# Minibinder mutations against a Bacillaceae helix-turn-helix protein

The target was a helix-turn-helix domain-containing protein from Bacillaceae, possibly represented here by just one domain. Its binding site comprised a largely hydrophobic helical face near the C-terminus and the neighbouring loops.

Target sequence: MSEEIKNILGQRIKEQRKKLKITNVDIARELNVHKSTVSNWIAGHRVPEAQTLADLAKILNTSQDYLTGKTANPLPFDAVVDVKELLNNRELVYDNKPITDEQRAMFLGVLESIIAPKINNKNK

Starting binder, 77 residues: SRDLERRARRALRRVDLFVRNVARNVDRRTRRRLWREFRRAERRVRRFARRGDINAVLNTLINTMYNILEIADRADQ

Predicted structure:
Amino acid sequence: MSEEIKNILGQRIKEQRKKLKITNVDIARELNVHKSTVSNWIAGHRVPEAQTLADLAKILNTSQDYLTGKTANPLPFDAVVDVKELLNNRELVYDNKPITDEQRAMFLGVLESIIAPKINNKNK
Amino acid sequence: SRDLERRARRALRRVDLFVRNVARNVDRRTRRRLWREFRRAERRVRRFARRGDINAVLNTLINTMYNILEIADRADQ
Repeated sequence: MSEEIKNILGQRIKEQRKKLKITNVDIARELNVHKSTVSNWIAGHRVPEAQTLADLAKILNTSQDYLTGKTANPLPFDAVVDVKELLNNRELVYDNKPITDEQRAMFLGVLESIIAPKINNKNK
Repeated sequence: SRDLERRARRALRRVDLFVRNVARNVDRRTRRRLWREFRRAERRVRRFARRGDINAVLNTLINTMYNILEIADRADQ
């Protein structure tokens, strides 16, 4: 795994950890590894093995592809997508930069083209 | 299925509009990268839609929208 991938992995672990407000100790406990192992991943010194990377992605509420830089999408989309949840989740921003209202409407329009159109019920 | 394929076609037209919106202020090289990302997504979405795999269609579209934003954002910097 290249030096660039190690750096991306470390940055994205740190980012997701901060979002979830969990510690390296919490991650280490869930994965049954030493906290220094988690610190080494974040520092870009080591890369988790494939199964550990999959487990790490689950703990961090994201995907392996996001952690390794194959996608810019941080969300763990491996199940049915709830369009209302996406609309209410302001984490549809990229790199702390909010997408424009026009871009958000286009994003929503794309998703609505796939999902049934009656999602404007206010009682949720 | 035919219904998902029709819905996927509509979604891809909206992604095309999204690319055009994002590409307004980027250089020629970045515009080529954006359209390459769209063409790759189009092929995958059509394939998943033919198989009736709605989750794969949704995941592909979402990843594509984020990747388009990333491509454009890096060019602005």

Helix 1 of the starting binder lay along the target helix running from Glu102 to Ile114. Helix 3 shared that surface and also reached the target loops around Asn73 and Tyr94. All structures and effects described here were computed, and none was confirmed by experiment.

## 1. F18M + L58F

On the predictions, F18M + L58F was a loss for binding. Binder Phe18 had rested on target Gln103 and Met106, and Leu58 on target Val81, Ile114 and Ile115. The mutant could not be placed reliably, so its contacts were unknown, although a rigid ring at 58 may have been too bulky. The starting design stayed.

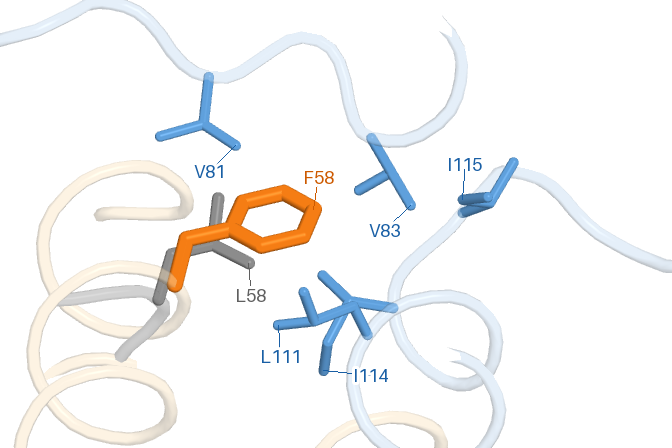
L58F with target Val81, Ile114 and Ile115, showing the old side chain in gray, the new one in orange and target residues in blue. Dashes in these pictures mark polar contacts in a single prediction; the discussion ignores those that don't recur across predictions.

## 2. R14Y + N55R

The R14Y + N55R mutant was expected to bind more tightly than the starting design. Binder Asn55 had only grazed target Ala79 and Val80, whereas the longer, positive Arg55 formed a salt bridge with target Asp78, a plausible source of the gain. Tyr14 kept the old arginine's contact with target Gly109 but not Val110. Both mutations were carried forward.

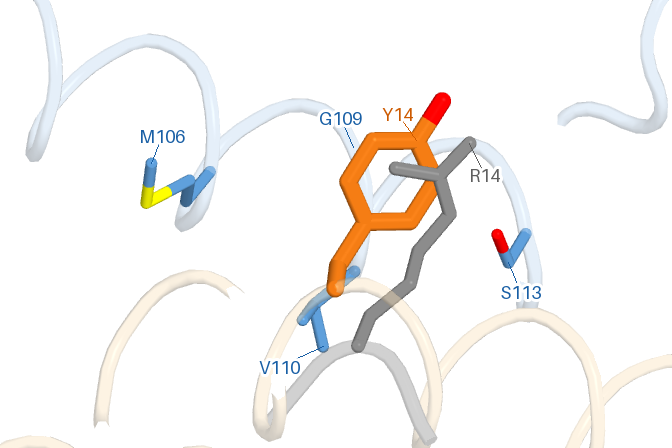
R14Y with target Met106, Gly109, Val110 and Ser113.

## 3. M65F + Y66V

For M65F + Y66V, computed binding fell far below the best design so far. Binder Met65 had lain against target Met106, Phe107 and Val110, while Tyr66 spanned target Ala72 to Pro74 and Phe107. No dependable binding arrangement emerged. Valine was probably too short to replace the ring, and phenylalanine may have fitted less easily than flexible methionine. The pair was dropped.

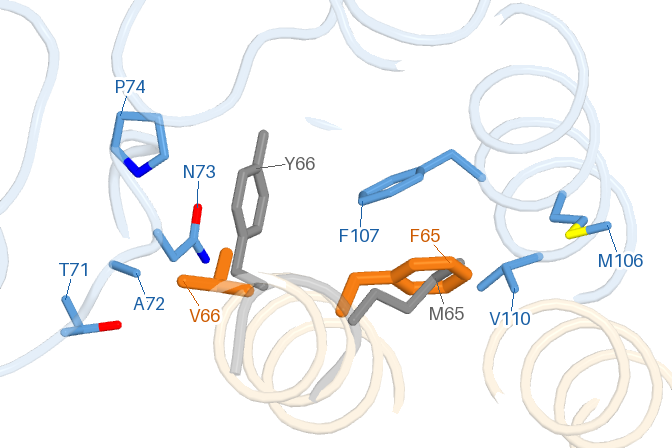
Y66V and M65F, laid onto the earlier design's pose, with target Ala72, Pro74, Phe107 and Val110.

## 4. A56Y + I62T

Adding A56Y + I62T to the binder was predicted to make binding tighter. Binder Ala56 had made no lasting contact, but Tyr56 reached target Phe77, and this aromatic pairing may have driven the improvement. The smaller, more polar Thr62 still touched target Phe107 while giving up isoleucine's contact with Leu111. Both mutations were kept.

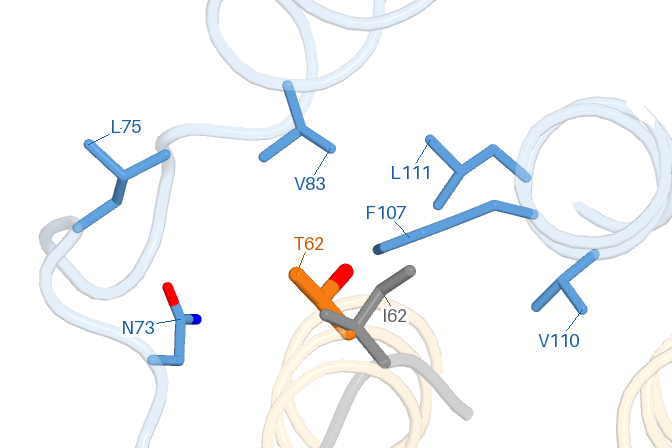
I62T with target Val83, Phe107, Val110 and Leu111.

## 5. R55Q + N63K + E70Q

The predicted binding outlook for R55Q + N63K + E70Q was strongly negative. Binder Gln55 lost arginine's hold on target Phe77 and Asp78. Lys63 lost asparagine's contact with target Thr71 and its hydrogen bond to Asn73. Neutral Gln70 still touched target Tyr94 but lost Ala72 and the salt bridge to target Arg12. Any of these losses could have contributed, and the mutant was discarded.

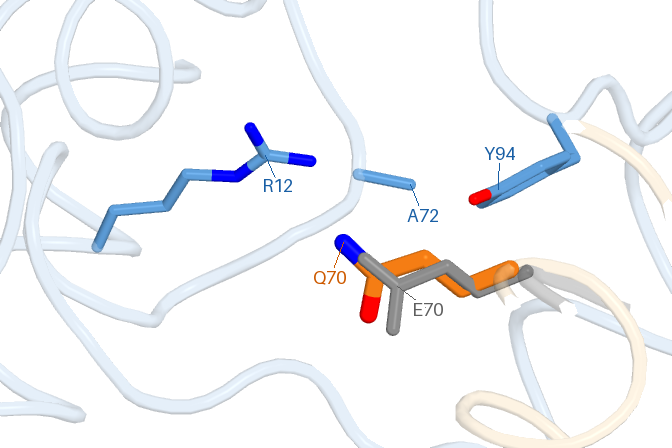
E70Q with target Arg12, Ala72 and Tyr94.

## 6. L17A + E70A + D73A

In the L17A + E70A + D73A mutant, modelled recognition of the target was better. Binder Ala17 retained the contact with target Met106, and Ala70 the one with Tyr94. Removing binder Asp73 ended a close approach to the like-charged target Asp95. That relief may have outweighed the salt bridges lost from position 70 to target Arg12 and from 73 to target Lys97. All three alanines were carried forward.

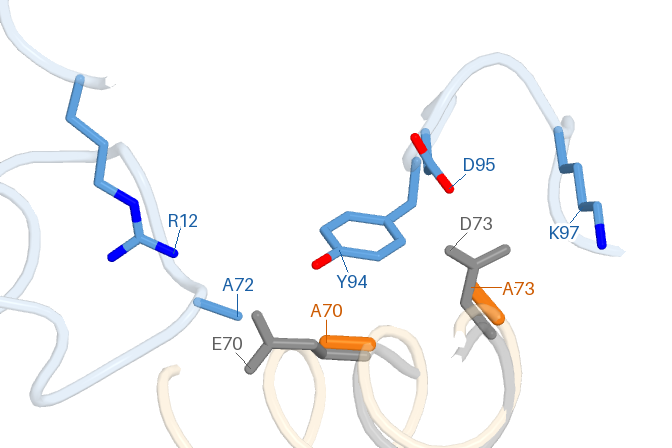
D73A and E70A with target Arg12, Tyr94, Asp95 and Lys97.

## 7. F18L + L58I

F18L + L58I came out as a predicted loss for binding. Binder Leu18 still touched target Gln103 and Met106, and Ile58 added target Val80 to Ile114 and Ile115, so the local contacts did not explain the decline. Elsewhere, binder Val15 left target Val110 and Arg24 lost its salt bridge to target Glu102, suggesting that helix 1 sat less well. Neither mutation was kept.

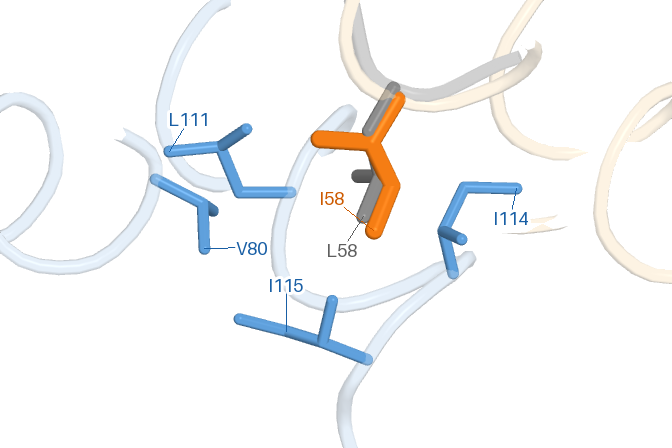
L58I with target Val80, Leu111, Ile114 and Ile115.

## 8. A70H + D76N

The A70H + D76N mutant was expected to bind about as well as the best design so far. Binder His70 added a contact with target Ala72 and a hydrogen bond to Tyr94, while uncharged Asn76 lost the salt bridge to target Lys97. The effects may have cancelled, or both may have been small. The pair was not adopted.

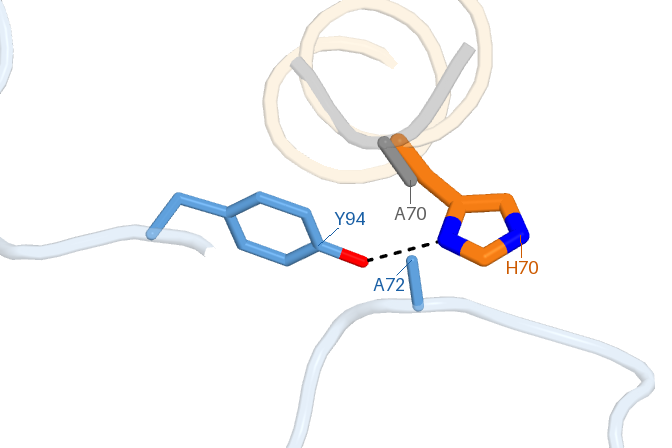
A70H with target Ala72 and Tyr94.

## 9. R7H + V22T + A70G

When R7H + V22T + A70G was modelled, binding fell far short of the best design so far. Binder Arg7 had touched target Ser113 and Ile114 and hydrogen-bonded to the backbone of Ile114 and Ala116. Val22 had brushed target Gln103, and Ala70 had met Tyr94. The mutant's position was too uncertain to interpret, but histidine lacks arginine's reach and glycine tends to destabilize helices. All three were dropped.

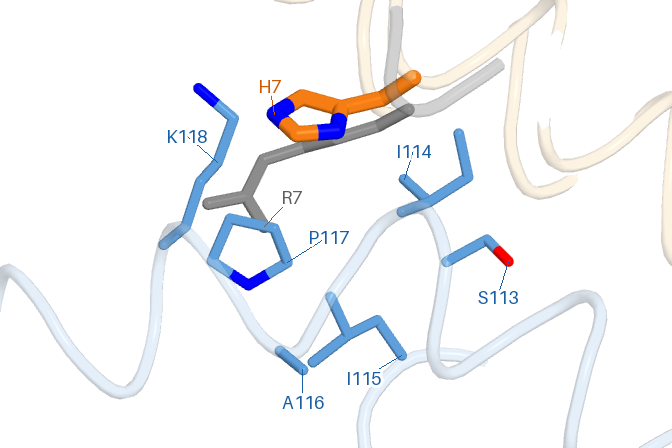
R7H with target Ser113, Ile114 and Ala116.

## 10. R55A + N67F

Introducing R55A + N67F was predicted to make binding much weaker. Binder Ala55 merely skimmed target Val80, losing both Phe77 and the Asp78 salt bridge. Binder Asn67 had hydrogen-bonded to target Thr71 and the Ala72 backbone, which phenylalanine's side chain cannot do, and Phe67 found no stable partner. Both changes probably loosened the grip on this loop, and neither was kept.

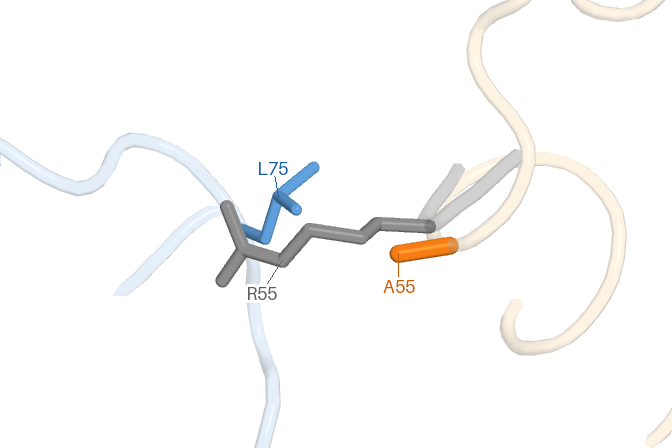
R55A near target Leu75, with the old binder laid onto the new pose.

## 11. N59R + N63D

For N59R + N63D, the computed binding outlook was positive. Binder Asn59 had only leaned on target Phe77. Arg59 kept that contact and hydrogen-bonded to target Ser63 and the backbone of Leu75, Pro76 and Phe77; arginine's several donors suit a loop's exposed carbonyls. Binder Asp63 preserved the bond to target Asn73 and added one to Thr71, although it sat near the like-charged target Asp65. Both mutations were carried forward.

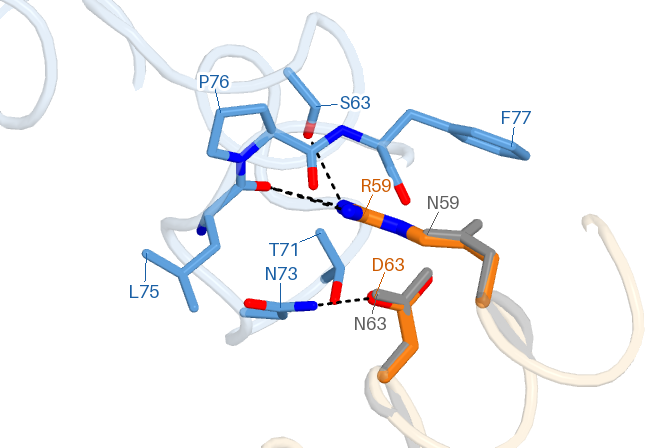
N59R and N63D with target Ser63, Thr71, Asn73, Leu75, Pro76 and Phe77.

## 12. Y56A + Y66F

With Y56A + Y66F, predicted recognition of the target was much poorer. Binder Ala56 could not reach target Phe77. Phe66 kept most of tyrosine's contacts but exchanged target Tyr94 for Leu92, and binder Thr62 left target Phe107. The result fitted a useful role for Tyr56, though the missing hydroxyl at 66 could also have mattered. The mutant was discarded.

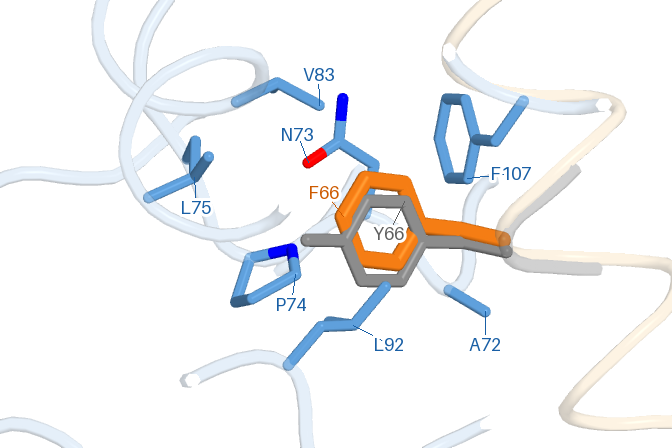
Y66F with target Ala72, Asn73, Pro74, Leu92 and Phe107.

## 13. L4N + F18D + R55S

L4N + F18D + R55S amounted to a large loss in computed binding. Binder Asp18 lost target Gln103 and put a charge against the nonpolar Met106, probably a poor substitute for a ring. Ser55 reached neither target Phe77 nor Asp78, while Asn4 gave up only a marginal contact with target Ile114. None was kept.

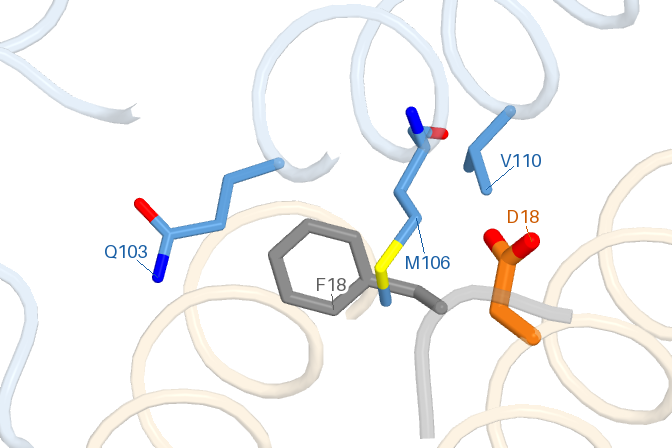
F18D with target Gln103, Met106 and Val110.

## 14. Y14R + R55D + Y66F

The Y14R + R55D + Y66F mutant was expected to bind far less tightly than the best design so far. Binder Asp55 replaced the salt bridge to target Asp78 with a like-charge pairing, the most obvious liability. Arg14 kept target Gly109 and Val110 and hydrogen-bonded to Ser113. Phe66 retained all of tyrosine's partners this time, adding target Val83 and a backbone hydrogen bond to Tyr94. All three were dropped.

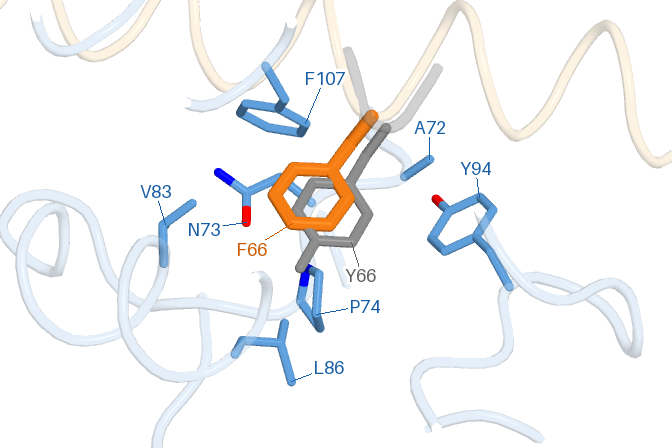
Y66F with target Ala72, Pro74, Val83, Tyr94 and Phe107.

## 15. R7W + A70R

Modelling R7W + A70R gave a large drop in binding from the best design so far. Binder Trp7 touched target Ile114 and Lys118 but lost Ser113 and arginine's backbone hydrogen bond. Arg70 traded target Tyr94 for Ala72 and approached the like-charged target Arg12. The binder shifted on the target, perhaps through bulk at one end and repulsion at the other. Neither mutation was kept.

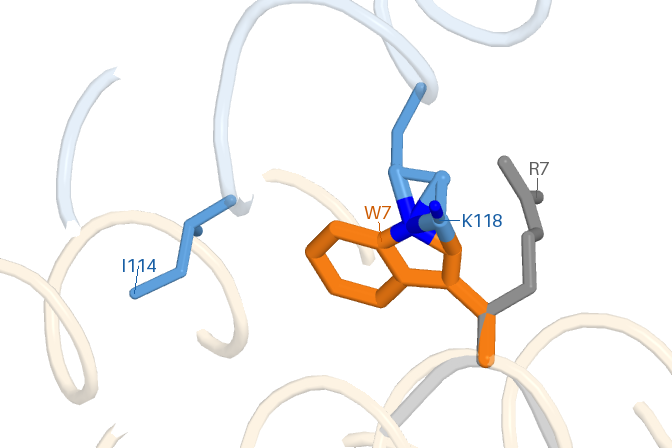
R7W with target Ile114 and Lys118, the old binder laid onto the new pose.

## 16. Y14R + D76N

Adding Y14R + D76N was predicted to make binding weaker. Binder Arg14 again hydrogen-bonded to target Ser113, but its helix neighbours Arg10, Ala11 and Ala17 lost contacts, and Asn76 lost the salt bridge to target Lys97. Since D76N had been tolerated in mutant 8, losing Tyr14 was the likelier cause, unless His70 had compensated there. The pair was discarded.

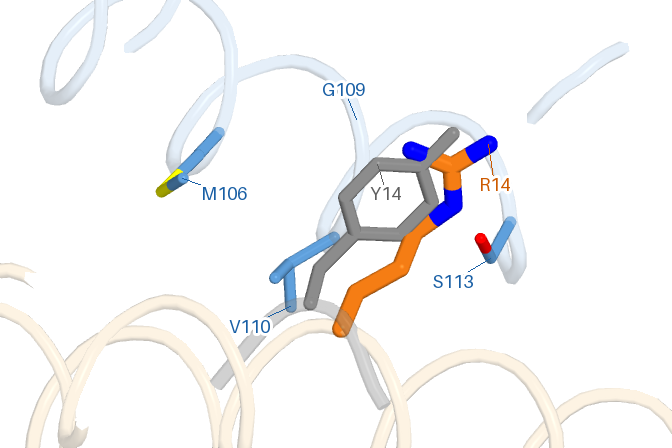
Y14R with target Met106, Gly109, Val110 and Ser113.

## 17. R55W + L69I

The modelled binding outlook for R55W + L69I was negative. Binder Trp55 only brushed target Val80 and lost Phe77 and Asp78, suggesting that size could not stand in for arginine's charge. Ile69 kept leucine's contacts with target Tyr94 and Ile99 and added Phe107. The mutations were not adopted.

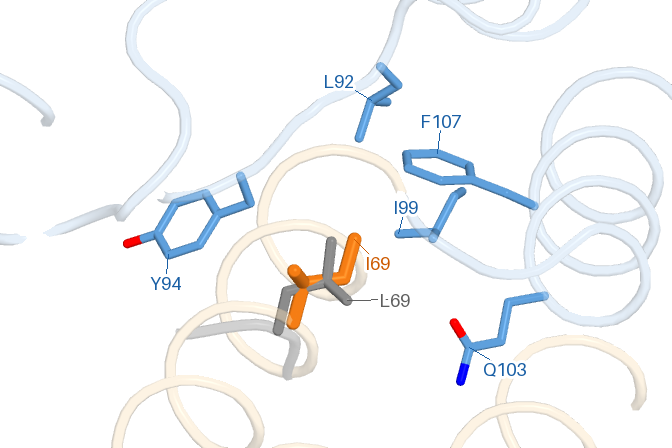
L69I with target Tyr94, Ile99 and Phe107.

## The overall best design

Mutant 11 was the best overall, with a confidently modelled interface and far better predicted binding than the start. It carried R14Y + L17A + N55R + A56Y + N59R + I62T + N63D + E70A + D73A.

Final sequence: SRDLERRARRALRYVDAFVRNVARNVDRRTRRRLWREFRRAERRVRRFARRGDIRYVLRTLTDTMYNILAIAARADQ

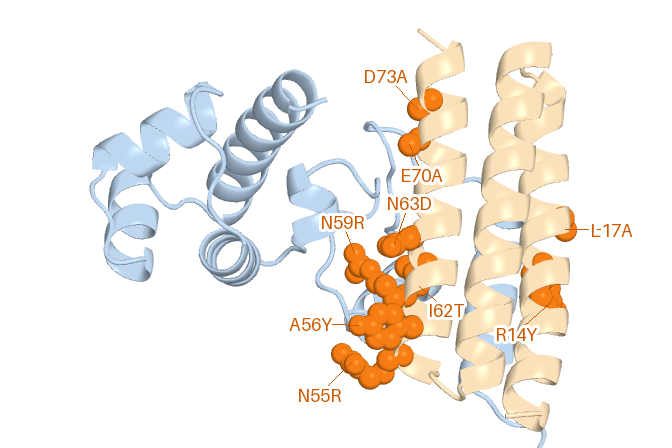
The final complex, with the target in pale blue, the binder in pale orange and side chains differing from the start as orange spheres.

## What the target wants from a binder

Every mutant combined changes, so preferences at single positions remained inferences. The predictions favored nonpolar cover for the target helix from Met106 to Ile115, supplied by binder Tyr14, Phe18, Leu58, Leu61 and Met65. Binder Tyr66 bridged that helix and the loops, and Arg7 bonded to the target backbone at Ile114.

Along the target loop from Thr71 to Asp78, they favored arginine at binder 55 for Asp78, an aromatic ring at 56 for Phe77, arginine at 59 for the backbone, and short hydrogen-bonding side chains at 63 and 67. Alanine was sufficient at binder 17, 70 and 73.

The predictions argued against replacing Arg55, since every mutant that did so fared worse, and against disturbing Arg7, Phe18, Leu58 or Tyr66. They also discouraged negative charge at binder 55 or 73, facing target Asp78 and Asp95, and positive charge at 70, facing target Arg12, although binder Asp63 was tolerated near target Asp65.